The surface this nanobody covers is a helical face of a four helix bundle protein from the PVC group of bacteria, where charged side chains lie alongside leucines, valines and a phenylalanine. Every structure and effect described here was computed, and none was measured.

Target sequence: MNTFEDLECYMLARKLRKEVSLFCKTLPREEEYRLKDQIIRSSRSITANIAEGYGRHHHQENIQFCRTARGSLTETLEHLNVALDEEYLTAEVYGTLRVLLEDAWKVLNGYISYLKRCAANGVPDN

Starting nanobody: EVQLLESGGGEVQPGGSLRLSCAASGFSVRFDDLSWYRQAPGKQREWVSYILLNGVTKYAESVKGRFTISRDNAKNTLYLQMSSLRAEDTAVYYCAKAISLLLPADKEENMGVWGQGTLVTVKP

Folding the sequences together gives this model.
């Protein structure tokens, strides 16, 4: 079953999750249970919430999970800001990850807007 | 599975043109950094060109002004337009997908998936 896997917001978030994971391999040991743990959790939460919302029958439940995913996106951005401030990232690497994150954010907002229209217009729940 | 399949190679006279294609499956070309490499007989594989996720392109000095890299997201295909071909361009050409967006795409060790290659022969 690959239905949520075809969502563009999911595919972008999955790519972000992978790139964050690869970045985390470069973090110093002192961050293993601090920044590394936090950013891995937040980046994984994005895709998990998109998938869980998709599996719900009710459009309003799906929207709520997608809002949680959007919050995890901005939390991941804040962890990237910390990584930049601590000089764990170059400005170039940070910019690459930020562009990917912003693209995922825009597409997820579009998906949320679509779901809101479905809920408002009486489109049947899944 | 992630796969890359090159085509469009062949024999050409000096000064001629060819367009190489690299059909991707198992991933979308729009989400990755992609490169062309080539290997002439008896030589090490060398980087030719890349196109990054954000659309930025770069070329090896030996091909600048003669080769153009591009991609078609709808066809999920990477291209290399070659013109003003020279005998020194004779090689097997490979497309490759970078392991990560965070690694330089002009280093062979940073490529994670390779095509089988397509032969370009420029007759002297």

Numbering runs sequentially along each chain, without an antibody scheme. Target residues are always marked as such, and all others belong to the binder. Each design was made from the best sequence so far, called the parent sequence, and compared with it.

The first design carried D32→Y in CDR1, where the aspartate had formed a salt bridge with target K15. It ranked worse, and the binder could no longer be placed reliably. Tyrosine is bulky and neutral, so losing the charge pair was a plausible cause.

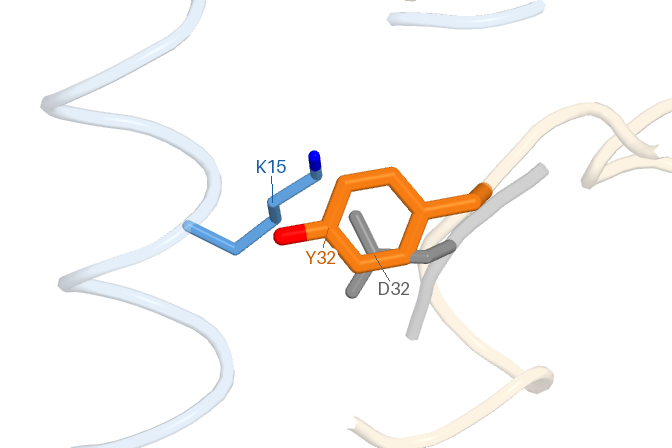
D32→Y beside target K15, with the old side chain in gray, the new one in orange and the target residue in blue. Only one of the repeated predictions is pictured each time, with dashes for its possible hydrogen bonds; the text counts only contacts that most of the models share.

I99→S/S100→K altered two neighbours in CDR3. I99 had only grazed target K18 and L22, while S100 had hydrogen bonded to target E19. Computed binding went down sharply, leaving no dependable binding mode. A lysine might seem a natural partner for that glutamate, but target lysines lay nearby too, and the isoleucine may have supported the loop. The two effects could not be separated.

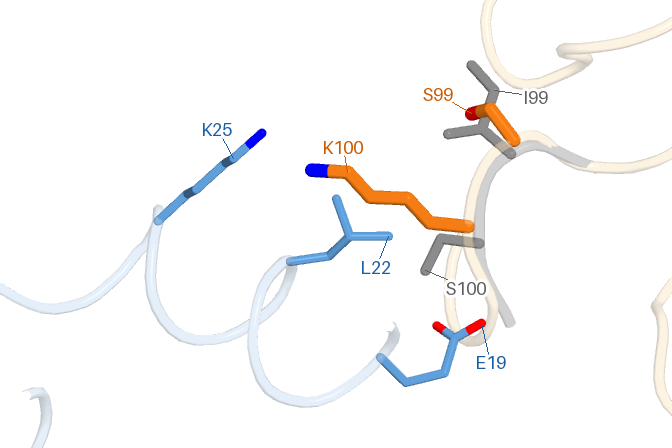
I99→S/S100→K laid onto the parent's pose, with target E19, L22 and K25.

L102→V shortened a CDR3 leucine that rested against target F23, V93 and L97. The ranking hardly moved, and the parent sequence was kept. Valine held the same partners and added target L22. CDR2 gained contacts with target E92 and T96, while those of F31 with target M11 and L101 with target K15 lapsed. This greasy patch apparently tolerated a smaller hydrophobic residue.

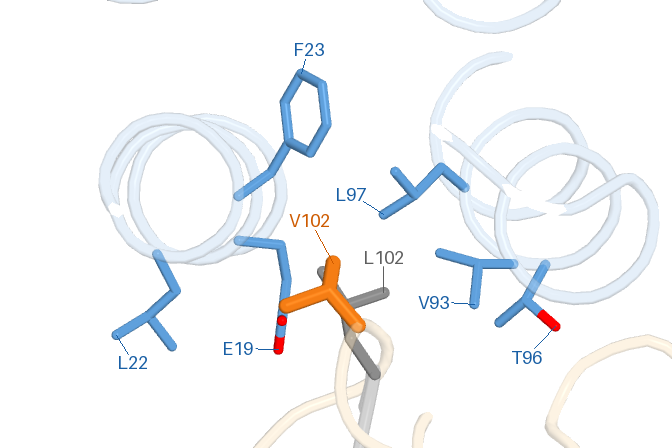
L102→V among target L22, F23, V93 and L97.

In CDR1, R30→Y replaced an arginine that was paired with target E8. This design was predicted to bind worse. The tyrosine found no lasting partner, although L101 picked up target T96. A long, positive side chain probably suited this acidic spot better than an aromatic ring.

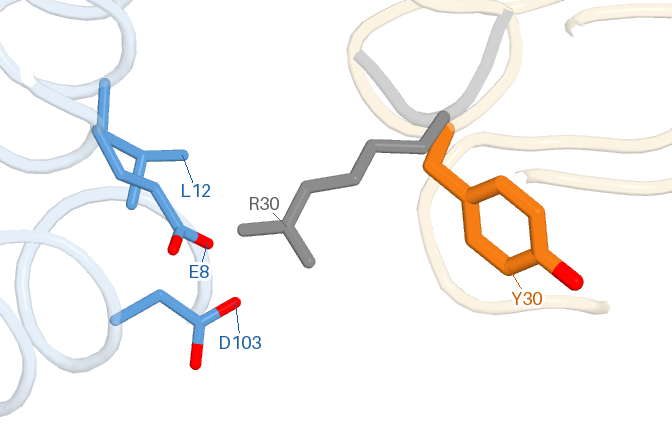
R30→Y with target E8, L12 and D103.

N54→S changed a CDR2 asparagine that had made no consistent contact with the target. The modelled interface improved, and this became the parent sequence. Serine settled against target V99, and its neighbours engaged as well: Y50 hydrogen bonded to target E92, L52 leaned on that same glutamate, and L53 met target T96. S100 lost its bond to target E19, but K97 was no longer close to the like charge of target K15. The smaller side chain may have let all of CDR2 sit closer to the helix.

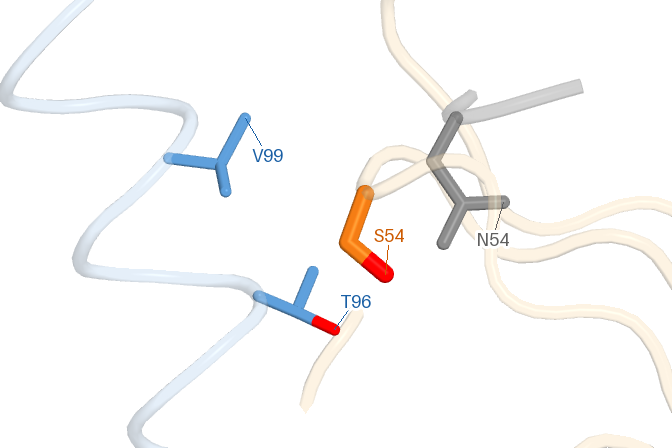
N54→S next to target T96 and V99.

With S54 in place, L52→H/L101→K exchanged two leucines. L52 had touched target E92. L101, in CDR3, had lain against target K15, E19, T96 and L97, with its backbone hydrogen bonded to target E19. The design ranked far worse and gave no trustworthy complex. Putting a charge into the closely surrounded position 101 was a likely penalty, though the histidine may have contributed.

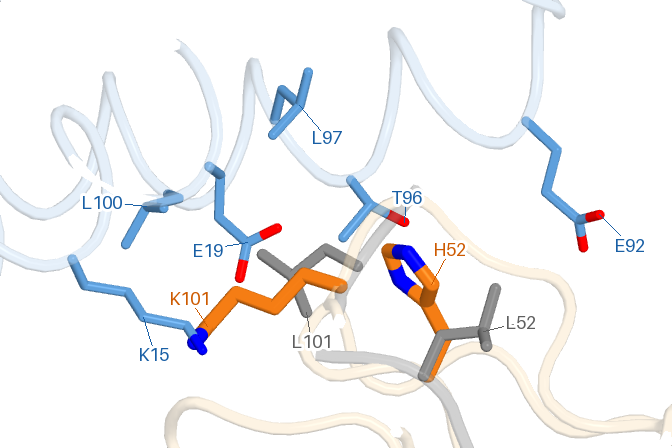
L52→H/L101→K superimposed on the parent's pose, with target K15, E19, E92, T96 and L97.

S54→M put a long, flexible side chain where serine touched target V99. It underperformed the parent sequence in silico. Methionine still reached target V99, but Y50 and L52 let go of target E92, and L53 of target T96. The S100 bond to target E19 returned, as did the closeness of K97 to target K15. This largely reversed the serine's effects, suggesting that bulk here held CDR2 away.

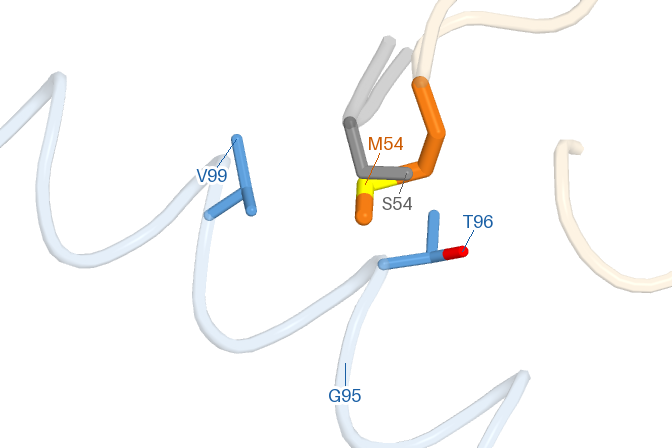
S54→M with target G95, T96 and V99.

L101→T changed only the leucine that spanned target K15, E19, T96 and L97. The modelled interface deteriorated badly, and no reliable arrangement emerged. Threonine is shorter, more polar and branched near the backbone, so it probably could not fill the same space between the helices.

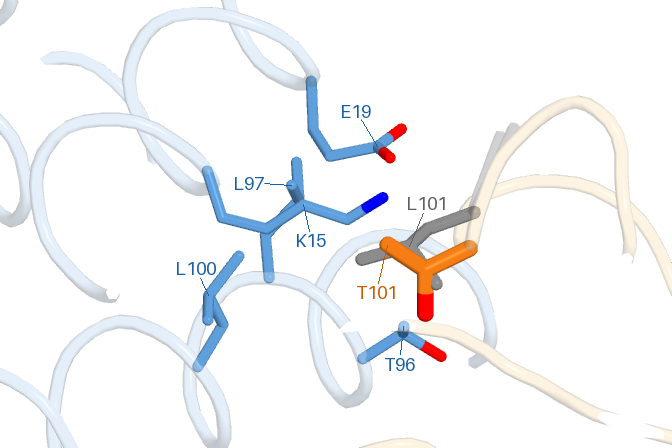
L101→T among target K15, E19, T96, L97 and L100.

L101→Y offered those same target residues an aromatic ring in place of the leucine. Computed binding fell steeply, again with the binder's position uncertain. Since both a smaller and a larger replacement had lost ground, the site seemed to depend on the shape and nonpolar character of leucine.

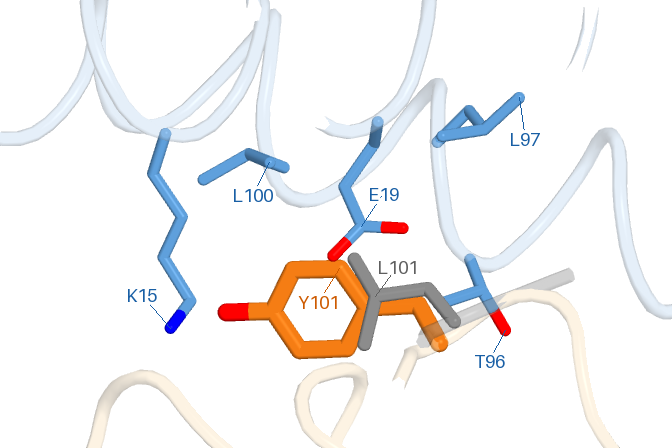
L101→Y with target K15, E19, T96, L97 and L100.

L53→I moved the branch point of a CDR2 side chain that covered target T96, V99 and L100. The design ranked worse. Isoleucine kept target T96 and L100 but missed target V99, and Y50 lost its hydrogen bond to target E92. As with methionine at 54, K97 approached target K15 and S100 bonded to target E19. Leucine and isoleucine are isomers, so shape was the likely explanation.

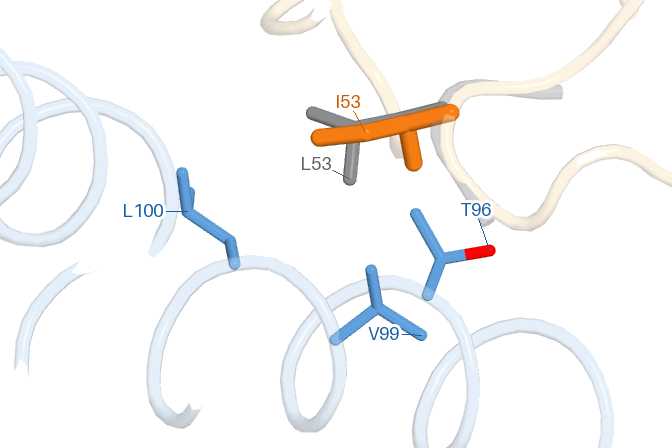
L53→I facing target T96, V99 and L100.

F31→Y added a hydroxyl to a CDR1 ring that sat on target M11 and L12, at a position whose backbone bonded to target K15. Computed binding went up, and the change joined S54 in the parent sequence. Tyrosine kept the backbone bond, lay against target L12, K15 and D103, and hydrogen bonded to that aspartate. The added polar anchor apparently outweighed losing the R30 salt bridge to target E8 and the L101 contact with target K15.

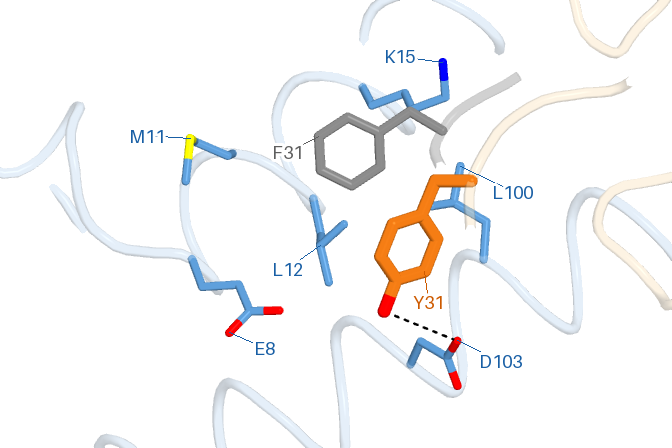
F31→Y with target M11, L12, K15 and D103.

D33→H/L101→H placed histidines in CDR1 and CDR3. D33 had just brushed target T96, whereas L101 had contacted target E19, T96 and L97. The pair was predicted to bind far worse, with no convincing placement on the target. A polar ring at 101 was the stronger suspect, given the single changes there, but this design could not clear H33.

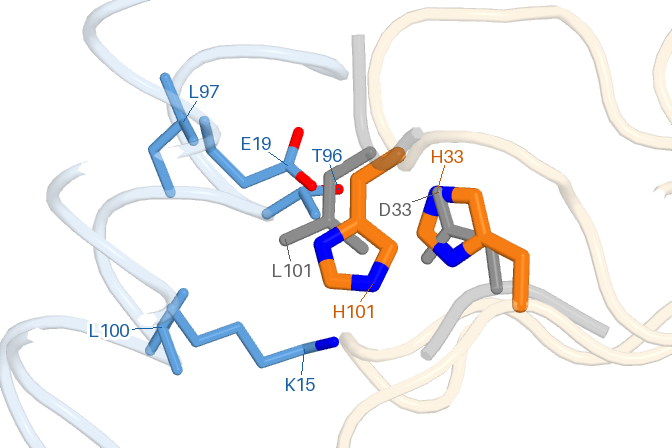
D33→H/L101→H with target K15, E19, T96 and L97.

S54→R replaced a serine that by now made only light contact with target G95, T96 and V99. The modelled interface deteriorated. Arginine itself pressed against target G95 and T96, yet Y50 and L52 lost target E92, and L53 lost target L100. Like methionine, it seemed to make its own contacts at its neighbours' expense.

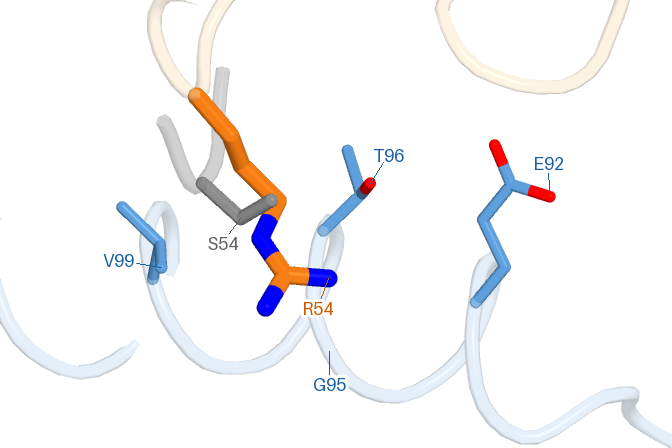
S54→R near target E92, G95, T96 and V99.

D33→Y enlarged the CDR1 residue that skimmed target T96. This design ranked far below the parent sequence. The tyrosine both rested on and hydrogen bonded to target T96, and Y31 reached target L100. However, Y31 lost its backbone bond to target K15, L53 lost target L100, and L101 lost target L97. The ring may have acted as a wedge, disturbing all three loops for a local gain.

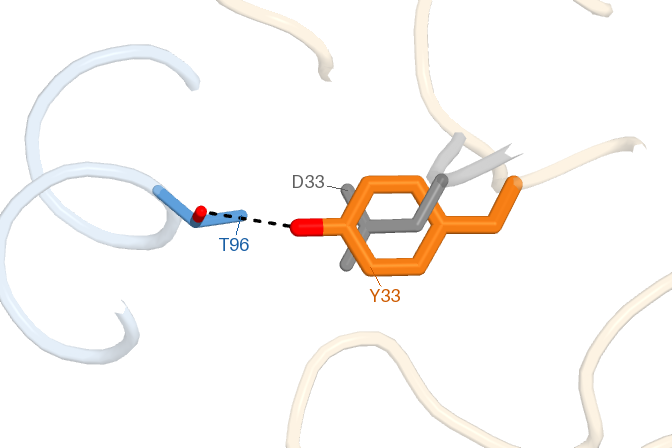
D33→Y beside target T96.

In CDR3, S100→Y/L102→R replaced a serine that was hydrogen bonded to target E19 in this parent and a leucine lying on target L22, F23 and L97. The design underperformed by a wide margin in silico, and its binding geometry was unresolved. Arginine is a poor chemical match for a hydrophobic patch that had accepted valine, although crowding by the tyrosine could also have mattered.

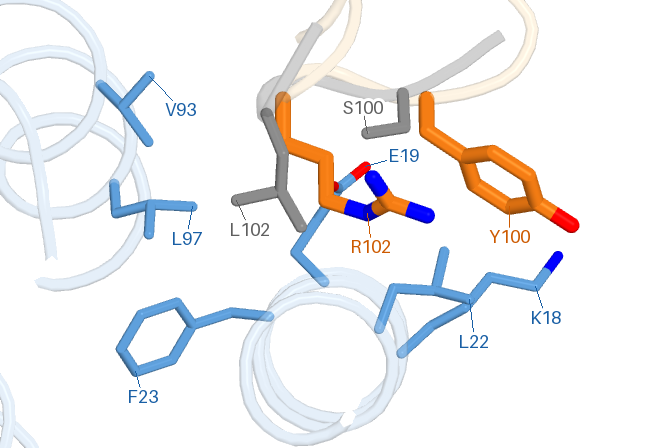
S100→Y/L102→R overlaid on the parent's pose, with target E19, L22, F23 and L97.

D32→E/D33→N altered the adjacent CDR1 aspartates, the first paired with target K15 and the second scarcely reaching target T96. The design was predicted to bind better, and both changes entered the parent sequence. E32 kept the salt bridge, N33 remained marginal, and L101 regained target K15. These small differences did not clearly explain the gain. Longer reach at 32 or less negative charge at 33 might have helped, but neither change was tested alone.

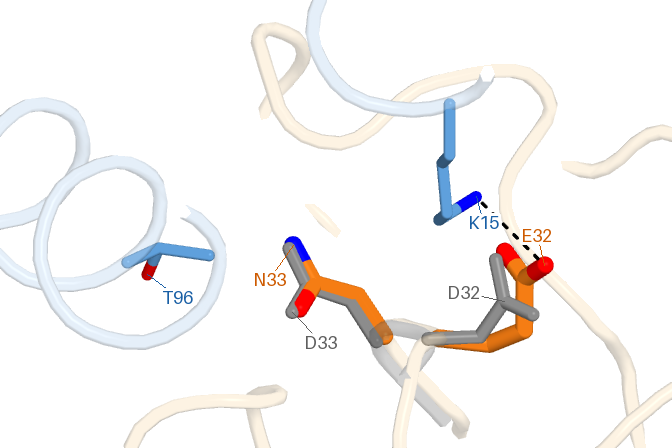
D32→E/D33→N with target K15 and T96.

L53→A trimmed the leucine lying across target T96, V99 and L100 to a methyl group. Computed binding went down, so the parent sequence stayed. Alanine made only glancing contact with target T96 and V99. L52 and S54 closed in on target T96, but the Y50 bond to target E92 disappeared, along with the Y31 backbone bond and L101 contact to target K15. The leucine probably helped seat the wider interface.

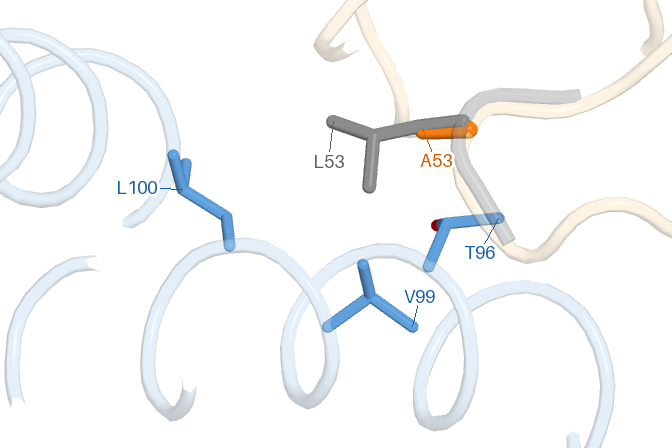
L53→A opposite target T96, V99 and L100.

The best design overall carried F31→Y/D32→E/D33→N/N54→S. It ranked far better than the starting nanobody, and its interface was predicted with confidence.

Final sequence: EVQLLESGGGEVQPGGSLRLSCAASGFSVRYENLSWYRQAPGKQREWVSYILLSGVTKYAESVKGRFTISRDNAKNTLYLQMSSLRAEDTAVYYCAKAISLLLPADKEENMGVWGQGTLVTVKP

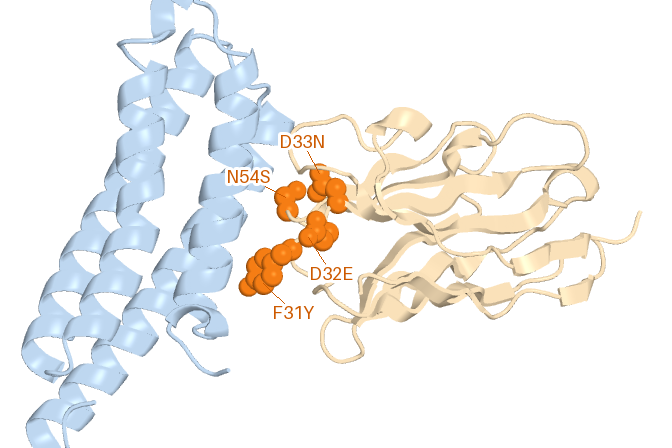
The whole final complex, with the target in pale blue, the binder in pale orange and the side chains that differ from the start as orange spheres.

Against this target, the predictions favored a core of well-fitted leucines with polar contacts around it. In CDR3, that meant L101 spanning target K15, E19, T96 and L97, and leucine or valine at 102 on target L22, F23 and L97. In CDR2, they favored L53 over target T96, V99 and L100, and a small serine at 54, which appeared to let Y50 and L52 reach target E92. In CDR1, they preferred Y31 bonded to target D103, an acidic residue at 32 for target K15 (best as E32 together with N33), and an arginine at 30, which paired with target E8 initially and target D103 in the final model.

The changes to avoid, by the same predictions, were polar, charged or aromatic replacements for L101, a shortened or differently branched residue at 53, bulk at 33 or 54, and tyrosine in place of the charges at 30 or 32. A larger side chain that made new contacts still ranked worse when neighbouring residues lost theirs.